The starting design is an antibody Fv modelled against the large ribosomal subunit protein uL22 of Chlamydia trachomatis serovar L2. It sits across several strands of the target and around the neighbouring C-terminal tail. Every structure and every effect on binding described here comes from computation, not experiment.

Target sequence: MFKATARYIRVQPRKARLAAGLMRNRSVVEAQQQLSFSQMKAGRCLKKVLDSAIANAESNENIKRENLCVLEVRVDAGPMFKRMKSKSRGGRAPILKRTSHLTVIVGERGQ

Starting design: VH: QVQLVQSGAEVKKPGASVKVSCKAFGYNFLSYRIHWVRQAPGQGLEWVGWIAPKYPITNYAQKFQGRVTMTRDTSISTAYMELSRLRSDDTAVYYCARFYFSKDPRAIWGQGTMVTVSS VL: DIQMTQSPSSVSASVGDRVTIACRASESIDSWLNWYQQRPGKAPQLLIYAASTLASGVPSRFSGSGSGTDFTLTINSLQPEDFATYYCQQRSSLTTTFGGGTKLEIK

The predicted pose of the binder on its target:
């Protein structure tokens, strides 16, 4: 089993969970395809995490990617970053920038 | 030698719970999933779910969602399956298994644990 | 969940016969299909994995074929020890399911 994590990703957890649905219960090849065709930023972020998990399996254990499947995708809420934005009429308002922690775990098919 | 050794037979009343254990020997317990499969008398094999012990991760068959819990104790290389709100049709032999893996193409089954549910 | 339909549910045959057992998946599972033999009162034993690869110690009279959705187990020159129940198992990804089983009875 091979894990990759990306923390503090500037993607809302709700959007990341939608993109995670594209990869569940799939081989890593199918998941790569689904995420590659996504037009969501969250899809691109998850694909990078998935590719890292695949690379760990290929380099550390010599397992071919066609023999890998997605075991789990986890989206955790990260911290919110506050920014102050000037209003056009002379005020200031905070803007909350949400982050996510993305985890992908892959394992060998047929296990 | 690689093997899976299960706890002994259990007799339960309807509505009770049962917890079956499965101890692994001779391989790295954290590296492989443990599956649970049951077989009612005279019937076929029915998959219950699996646990990946390292994290852990669990995956249950839809039929058992909400009634089954799979856990483990990594210090003693033991997996557990707990089935709650038992009914008479839960009477079966419960197996734990480690299925084949490309680096270890063996299918290892426990000896089975008979669980009898009767009023 | 992937449904596995196994046929026939039982078969009677004589020693020396050729027996074929079929298994069909509700969706493609490529070659991620195992075959098991189960004797009464015993845990199942692996015969074939990856649709066609014999497990260690399994006699060459056993063979498997197929890919995608349709798979077969063939026993050439049936022996008395082959009296058992046979199960297919899909191993595609996160889940596994078994066929309903085929009971082989020797006449």
């Amino acid at each position: 089993m091979f894990k990759a994590t990306a923390r503090y990703i500037r993607v809302q957890p709700r959007k990341a969970r939608l993109a995670a649905g594209l990869m569940r219960n799939r081989s890593v090849v199918e998941a790569q395809q689904q995420l590659s065709f996504s037009q969501m930023k969250a899809g691109r972020c998850l694909k990078k995490v998935l590719d890292s998990a695949i690379a760990n399996a290929e380099s550390n254990e010599n397992i071919k990617r066609e023999n890998l499947c997605v075991l789990e995708v986890r989206v955790d809420a990260g911290p919110m970053f506050k920014r102050m934005k000037s209003k056009s009429r002379g005020g200031r308002a905070p803007i909350l920038k949400r982050t996510s922690h993305l985890t992908v775990i892959v394992g060998e098919r047929g296990q | 030698q690689v093997q899976l050794v299960q706890s002994g037979a259990e007799v339960k009343k309807p509505g009770a719970s049962v917890k079956v254990s499965c101890k692994a020997f001779g391989y790295n317990f954290l590296s492989y999933r443990i599956h649970w499969v049951r077989q009612a008398p005279g019937q076929g094999l029915e998959w219950v779910g699996w646990i990946a012990p390292k994290y852990p991760i669990t995956n249950y068959a839809q039929k058992f969602q909400g009634r089954v819990t799979m856990t483990r104790d990594t210090s003693i290389s033991t997996a557990y399956m707990e089935l709650s709100r038992l009914r008479s049709d839960d009477t079966a032999v419960y197996y734990c298994a480690r299925f084949y893996f490309s680096k270890d193409p063996r299918a290892i089954w426990g000896q089975g644990t008979m669980v009898t549910v009767s009023s | 969940d992937i449904q596995m339909t196994q046929s026939p549910s039982s078969v009677s045959a004589s020693v020396g016969d050729r027996v074929t057992i079929a298994c069909r998946a509700s969706e493609s599972i490529d070659s991620w299909l195992n075959w098991y033999q189960q004797r009464p009162g015993k845990a199942p034993q692996l015969l074939i994995y990856a649709a066609s690869t014999l497990a260690s110690g399994v006699p060459s009279r056993f063979s498997g074929s197929g890919s995608g959705t349709d798979f077969t187990l063939t026993i050439n020159s049936l022996q008395p020890e082959d009296f058992a129940t046979y199960y297919c198992q899909q191993r595609s990804s996160l889940t596994t399911t078994f066929g309903g089983g085929t009971k082989l009875e020797i006449k």

Residues are numbered sequentially along each chain, not by an antibody scheme. In CDR-H2, heavy-chain Ala52, Tyr55 and Ile57 cover a patch formed by target Met1, Lys3, Glu72 and Ile105. Heavy-chain Tyr32, Arg33, Phe101 and Ser102 meet the target's tail at Glu108 and Gln111, while light-chain Asp30, Trp32 and Arg91 gather around its Arg109 and Gly110. Light-chain Leu94 rests on target Asn25 and Leu71.

The first mutant combines heavy-chain L30M with light-chain W32V. The leucine only grazes target Met1, whereas the tryptophan lies against target Asn67, Arg109 and Gly110. This binder should bind less avidly than the starting design, which remains the running best. It cannot be placed reliably on the target. Loss of the broad indole ring is a plausible cause, although the two mutations are not tested apart.

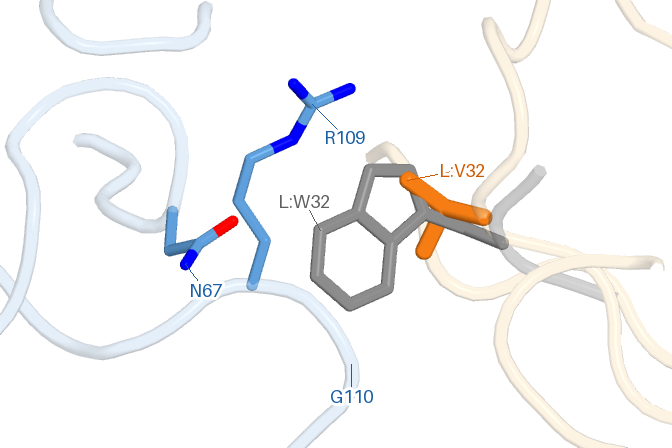
Light-chain W32V beside target Asn67, Arg109 and Gly110, with the old side chain in gray, the new one in orange and the target's residues in blue. Dashes in these pictures mark polar contacts in a single prediction; the text counts only contacts that most of the models share.

Light-chain S93E puts an acid in place of a serine that brushes target Asn25 and Cys69. The predicted outcome for binding is a decline. No dependable pose emerges, so one can only infer that a longer, charged side chain is hard to accommodate beside these neutral residues.

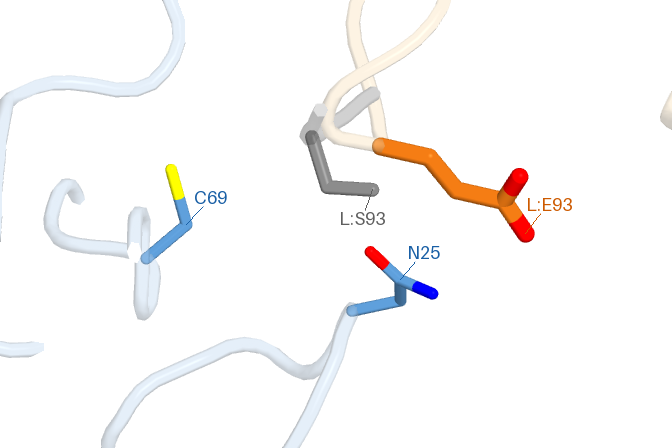
Light-chain S93E near target Asn25 and Cys69.

Light-chain R91T shortens an arginine that rests on target Gly110 and hydrogen-bonds to the backbone there and at Gln111. It yields a binder expected to grip more firmly than the running best, and it is carried forward. The threonine lies against both tail residues. Heavy-chain Trp50 and Phe99 now reach target Leu71 and Gln111, respectively, while light-chain Leu94 leaves target Asn25. The smaller side chain probably lets the tail settle more closely between the two domains.

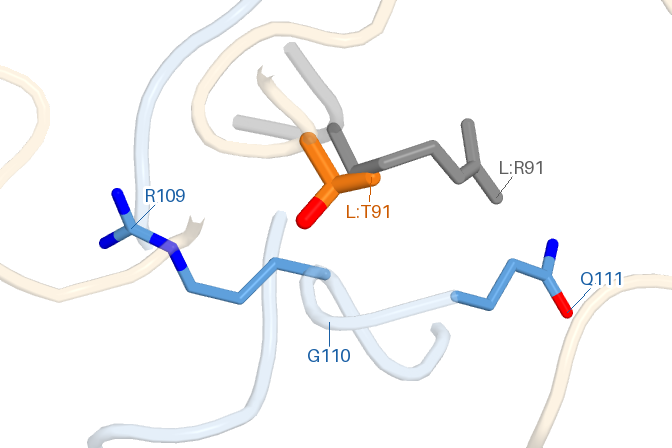
Light-chain R91T with target Arg109, Gly110 and Gln111.

Heavy-chain L30I and I57F together alter the leucine near target Met1 and the isoleucine that covers target Glu72 and Ile105. The pair pushes predicted binding sharply downward. With no trustworthy pose, there are no contacts to explain the drop. A phenyl ring may be too bulky for the isoleucine's place, but the other mutation could contribute.

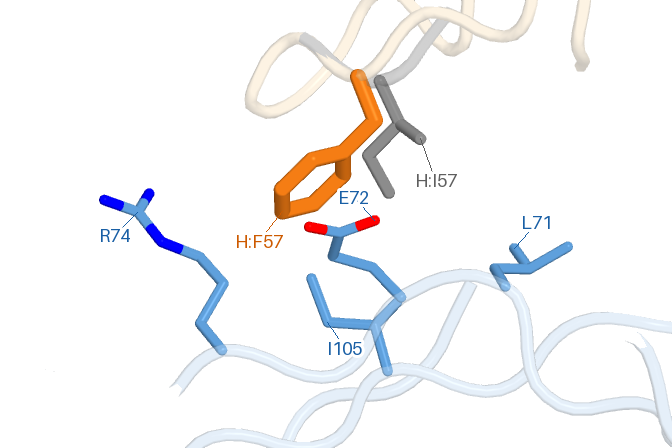
Heavy-chain I57F among target Leu71, Glu72, Arg74 and Ile105.

Light-chain W32D exchanges the indole on target Asn67, Arg109 and Gly110 for a short carboxylate. Relative to the running best, it is predicted to be highly detrimental to binding, and the arrangement of the complex becomes uncertain. An acid can pair with arginine, but that prospect apparently does not make up for a wide ring spanning all three residues.

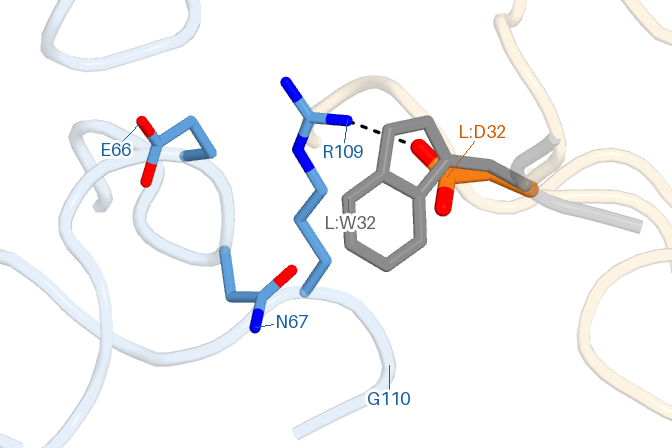
Light-chain W32D with target Glu66, Asn67, Arg109 and Gly110.

Heavy-chain I57K introduces a positive charge where isoleucine touches target Glu72 and Ile105. The computed affinity of this variant, set against the running best, comes out far behind. The model settles on no clear pose. Despite the nearby glutamate, the site seems to favor compact hydrocarbon, perhaps because a partly buried amine pays heavily for shedding water.

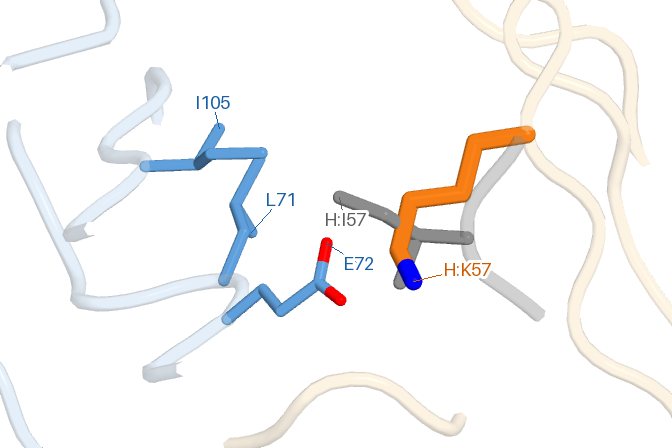
Heavy-chain I57K beside target Leu71, Glu72 and Ile105.

Light-chain S92F replaces a serine that hydrogen-bonds to target Arg109. The resulting binder should bind more avidly, and it becomes the running best, now carrying light-chain R91T and S92F. The phenylalanine lies against target Arg109 and shares a backbone hydrogen bond with it, although heavy-chain Ser102 loses its backbone bond with target Glu108. Arginine offers a long, partly flat surface that suits an aromatic neighbour, which probably accounts for the gain.

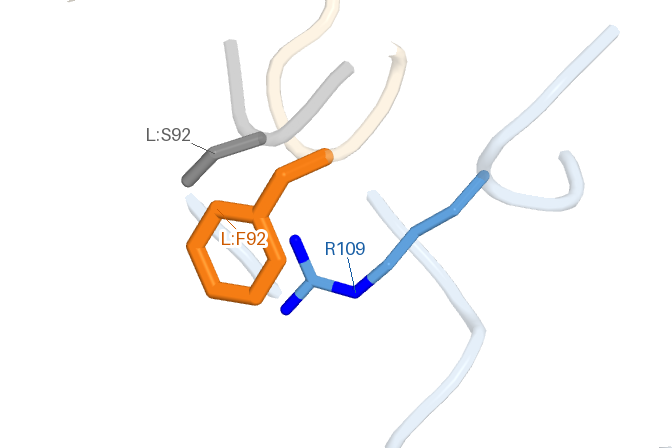
Light-chain S92F next to target Arg109.

Two heavy-chain mutations are made together: I57Y, at the contact with target Glu72 and Ile105, and S102H, at a hydrogen bond to target Glu108. The modelled outcome is a steep decline in binding. The tyrosine keeps the isoleucine's partners, while the histidine touches target Glu108 without bonding to it. Crowding by either ring, the missing bond, or both could be responsible.

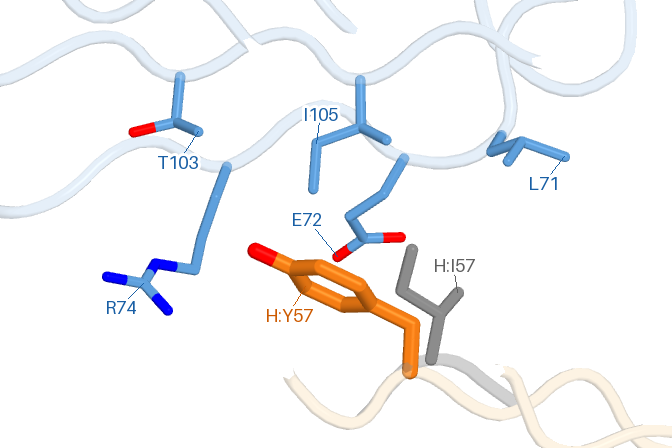
Heavy-chain I57Y among target Leu71, Glu72, Arg74 and Ile105.

Heavy-chain F99Y adds a hydroxyl to a ring that, in the running best, only skims target Gly110 and Gln111. It yields a binder predicted to grip less firmly. The tyrosine makes fuller contact with target Gln111, so the contacts do not explain the loss. Possibly the hydroxyl is enclosed without a good partner.

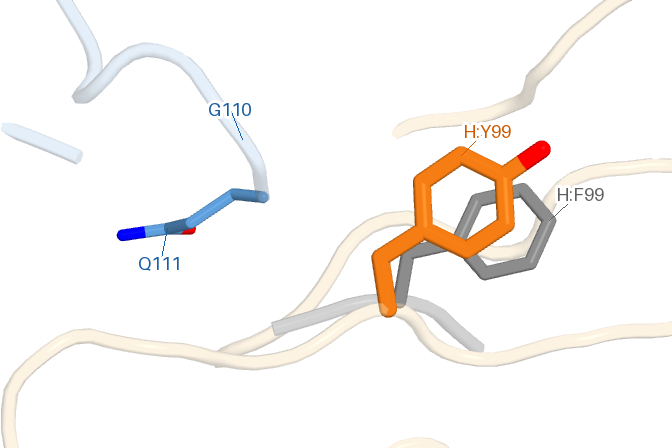
Heavy-chain F99Y with target Gly110 and Gln111.

Heavy-chain Y100K changes a tyrosine in glancing contact with target Glu108, Gly110 and Gln111. Basically, predicted binding stays where it is, and the mutation is not kept. The lysine merely brushes target Gln111. Heavy-chain Phe101 and Ser102 gain hydrogen bonds to that residue, but heavy-chain His35 loses its own, and the serine's bond to target Glu108 also goes. These and other shifts appear to cancel.

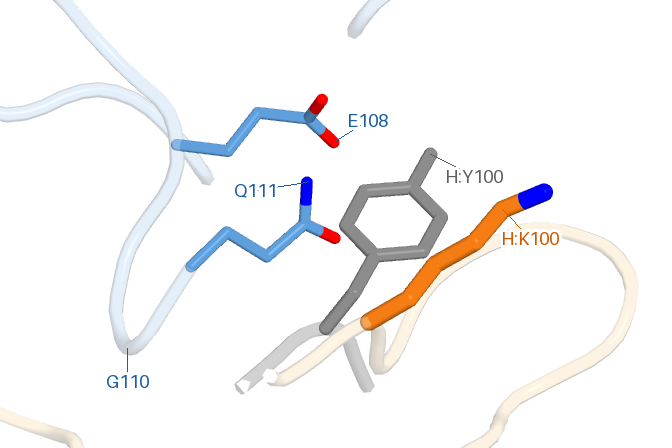
Heavy-chain Y100K near target Glu108, Gly110 and Gln111.

Light-chain W32D is now made in the presence of light-chain Phe92, again taking the indole away from target Asn67, Arg109 and Gly110. It is expected to be very harmful to binding relative to the running best. Here the aspartate does form a salt bridge with target Arg109. However, light-chain Thr91 loses its hold on target Gly110, and heavy-chain Arg33 its bond to the backbone of target Glu108. This suggests that the tryptophan helps position the tail for both chains.

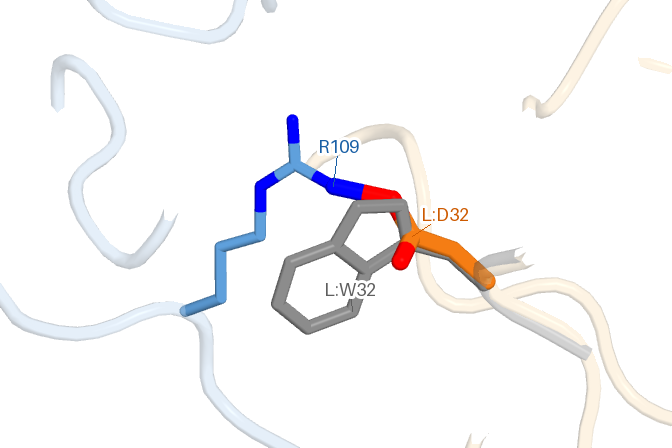
Light-chain W32D beside target Arg109, with the old binder laid onto the new pose.

The next mutant pairs heavy-chain I57V with heavy-chain F101S. The isoleucine sits on target Glu72 and Ile105, and the phenylalanine at this stage lies against target Gly110, their backbones hydrogen-bonded. The variant's computed affinity comes out ahead, and both mutations join the running best. Valine keeps the same partners, while serine only lightly touches target Glu108 and Gln111. Heavy-chain Tyr100 takes over the contact with target Gly110, and heavy-chain Tyr55 and Ser102 gain hydrogen bonds to target Met1 and Glu108, respectively. Less bulk may let the loops seat better, though neither mutation can be credited alone.

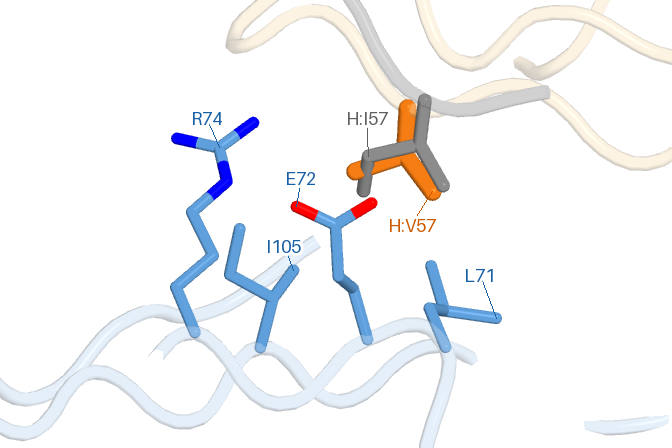
Heavy-chain I57V among target Leu71, Glu72, Arg74 and Ile105.

Heavy-chain Y55F is combined with light-chain W32E. The tyrosine covers target Met1, Lys3 and Ile105 and bonds to the methionine's backbone, while the tryptophan spans target Asn67, Arg109 and Gly110. This binder should bind far less avidly than the running best. Phenylalanine retains the packing and adds target Phe2 but lacks the hydrogen bond, and glutamate reaches only target Arg109. The loss resembles that seen with aspartate in the tryptophan's place, although the missing hydroxyl may share the blame.

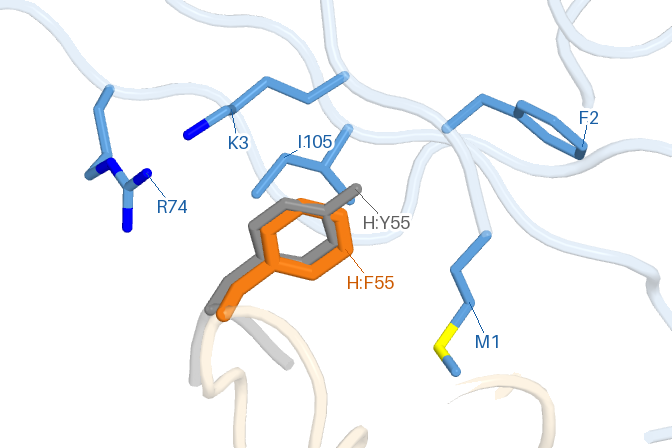
Heavy-chain Y55F with target Met1, Phe2, Lys3 and Ile105.

Light-chain W32F offers a smaller aromatic ring to the indole's partners, target Asn67, Arg109 and Gly110. The computed result is a decline in binding. Of these, phenylalanine touches only the arginine, and heavy-chain Tyr100 slips off target Gly110. Aromatic character alone seems insufficient without the reach of the fused rings.

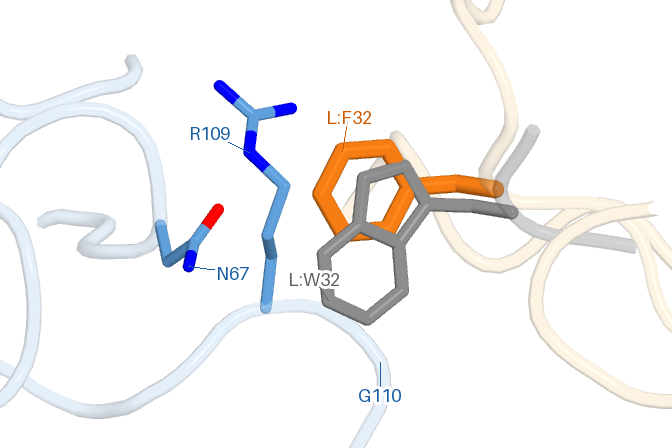
Light-chain W32F beside target Asn67, Arg109 and Gly110.

Heavy-chain H35L and A52Y replace a histidine that touches target Gln111 and bonds to its backbone, and an alanine that rests on target Met1. They yield a binder expected to grip much less firmly than the running best. The tyrosine adds a hydrogen bond to the backbone of target Met1, but the leucine finds no lasting contact. Heavy-chain Ser31, Tyr32 and Arg33 each lose an interaction with target Gln111. Gains at the N-terminus apparently fail to offset a loosened C-terminus, though each mutation's share is unknown.

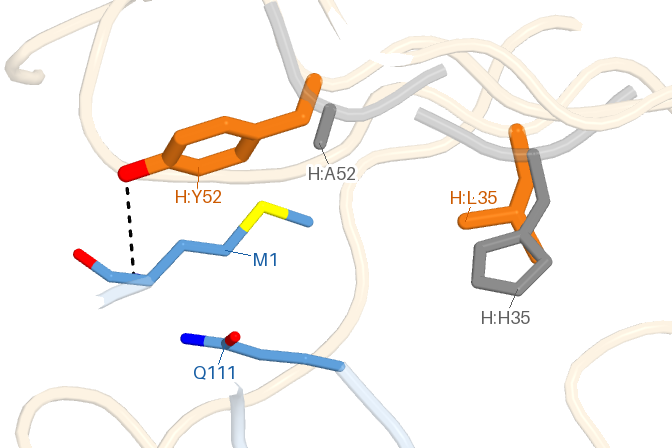
Heavy-chain A52Y and H35L with target Met1 and Gln111.

Heavy-chain R33Y comes with light-chain T91Y. The arginine lies against target Leu71 and Gln111 and hydrogen-bonds to the target backbone at Glu108 and Gln111. The threonine sits on target Gly110, bonded backbone to backbone. Together the mutations push modelled binding far downward. Both tyrosines touch the target, but neither keeps the hydrogen bonds of the residue it replaces. Either ring could be disturbing the polar network around the tail.

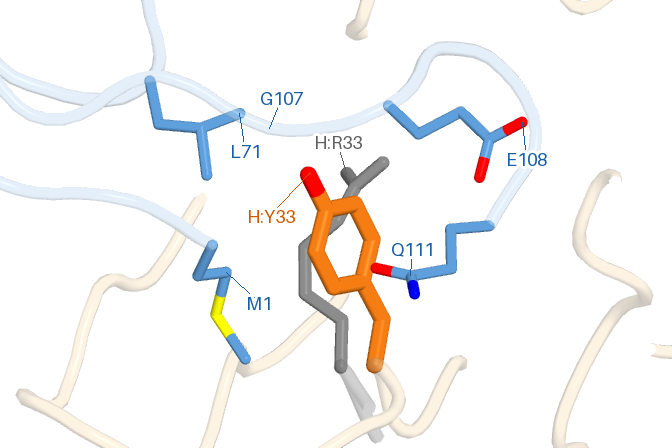
Heavy-chain R33Y among target Met1, Leu71, Glu108 and Gln111.

Heavy-chain S101L enlarges a serine that scarcely meets target Glu108 and Gln111. It is predicted to be strongly detrimental to binding relative to the running best. Leucine presses against both residues, but heavy-chain Tyr32 leaves target Gln111, and heavy-chain Pro56 and Ser102 lose backbone hydrogen bonds with target Arg74 and Glu108, respectively. Bulk here probably displaces other contacts, which fits the earlier gain in the mutant that removed phenylalanine from this position.

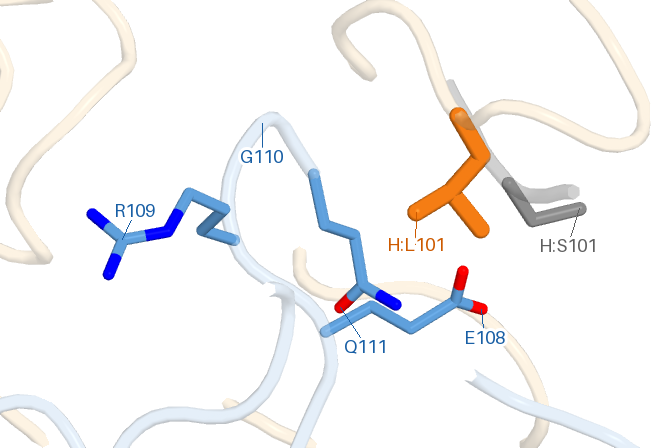
Heavy-chain S101L along target Glu108, Arg109, Gly110 and Gln111.

Heavy-chain S31K alters a residue whose link to target Gln111 is a backbone hydrogen bond. The variant's predicted affinity comes out about even, and the running best keeps its serine. Lysine preserves that bond and adds a salt bridge with target Glu61. The ion pair may barely repay the cost of desolvating and ordering the lysine, especially as heavy-chain Lys103 already pairs with the same glutamate.

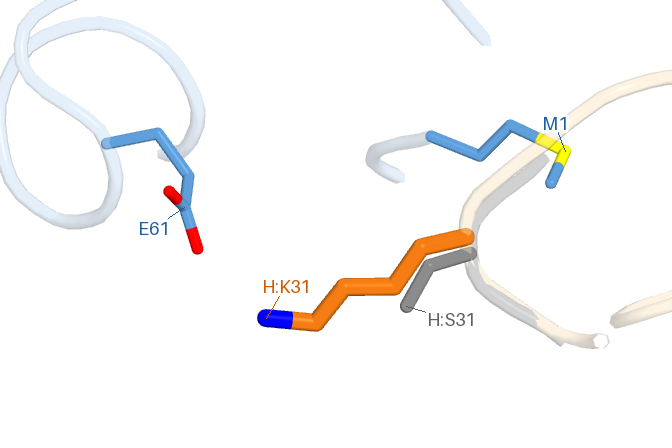
Heavy-chain S31K near target Met1 and Glu61.

The best design overall carries light-chain R91T and S92F with heavy-chain I57V and F101S. It is predicted to bind far better than the starting design, and its interface is modelled with confidence.

Final design: VH: QVQLVQSGAEVKKPGASVKVSCKAFGYNFLSYRIHWVRQAPGQGLEWVGWIAPKYPVTNYAQKFQGRVTMTRDTSISTAYMELSRLRSDDTAVYYCARFYSSKDPRAIWGQGTMVTVSS VL: DIQMTQSPSSVSASVGDRVTIACRASESIDSWLNWYQQRPGKAPQLLIYAASTLASGVPSRFSGSGSGTDFTLTINSLQPEDFATYYCQQTFSLTTTFGGGTKLEIK

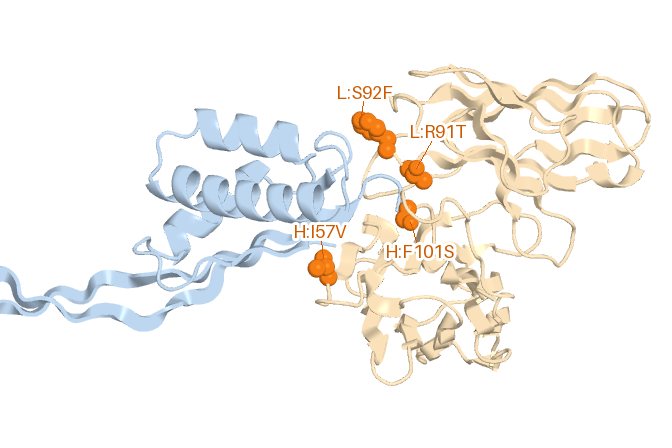
The whole final complex, with the target in pale blue, the binder in pale orange and the side chains that differ from the start as orange spheres.

The predictions favor a binder that encloses the target's tail, from Glu108 to Gln111, between aromatic surfaces and hydrogen bonds. On the light chain, that means tryptophan at position 32, phenylalanine at 92 against target Arg109, and a compact threonine at 91 beside target Gly110. On the heavy chain, the favored design has Arg33 and His35 bonding to the tail's backbone, Ser102 bonding to target Glu108, and a small serine at 101. Across the target's strands and N-terminus, it keeps heavy-chain Tyr55 and a short, branched hydrocarbon at heavy-chain 57, with heavy-chain Trp50 and light-chain Leu94 on target Leu71. Heavy-chain positions 33, 35, 52, 55 and 102 are varied only in double mutants, so their individual needs are less certain.

The same predictions argue against shrinking or charging light-chain Trp32, or placing glutamate at light-chain 93. On the heavy chain they disfavor tyrosine at 99, leucine at 101, and lysine or probably an aromatic ring at 57. A new salt bridge or a larger contact is not enough in itself, and what appears to count most is how well the target's tail stays seated between the two chains.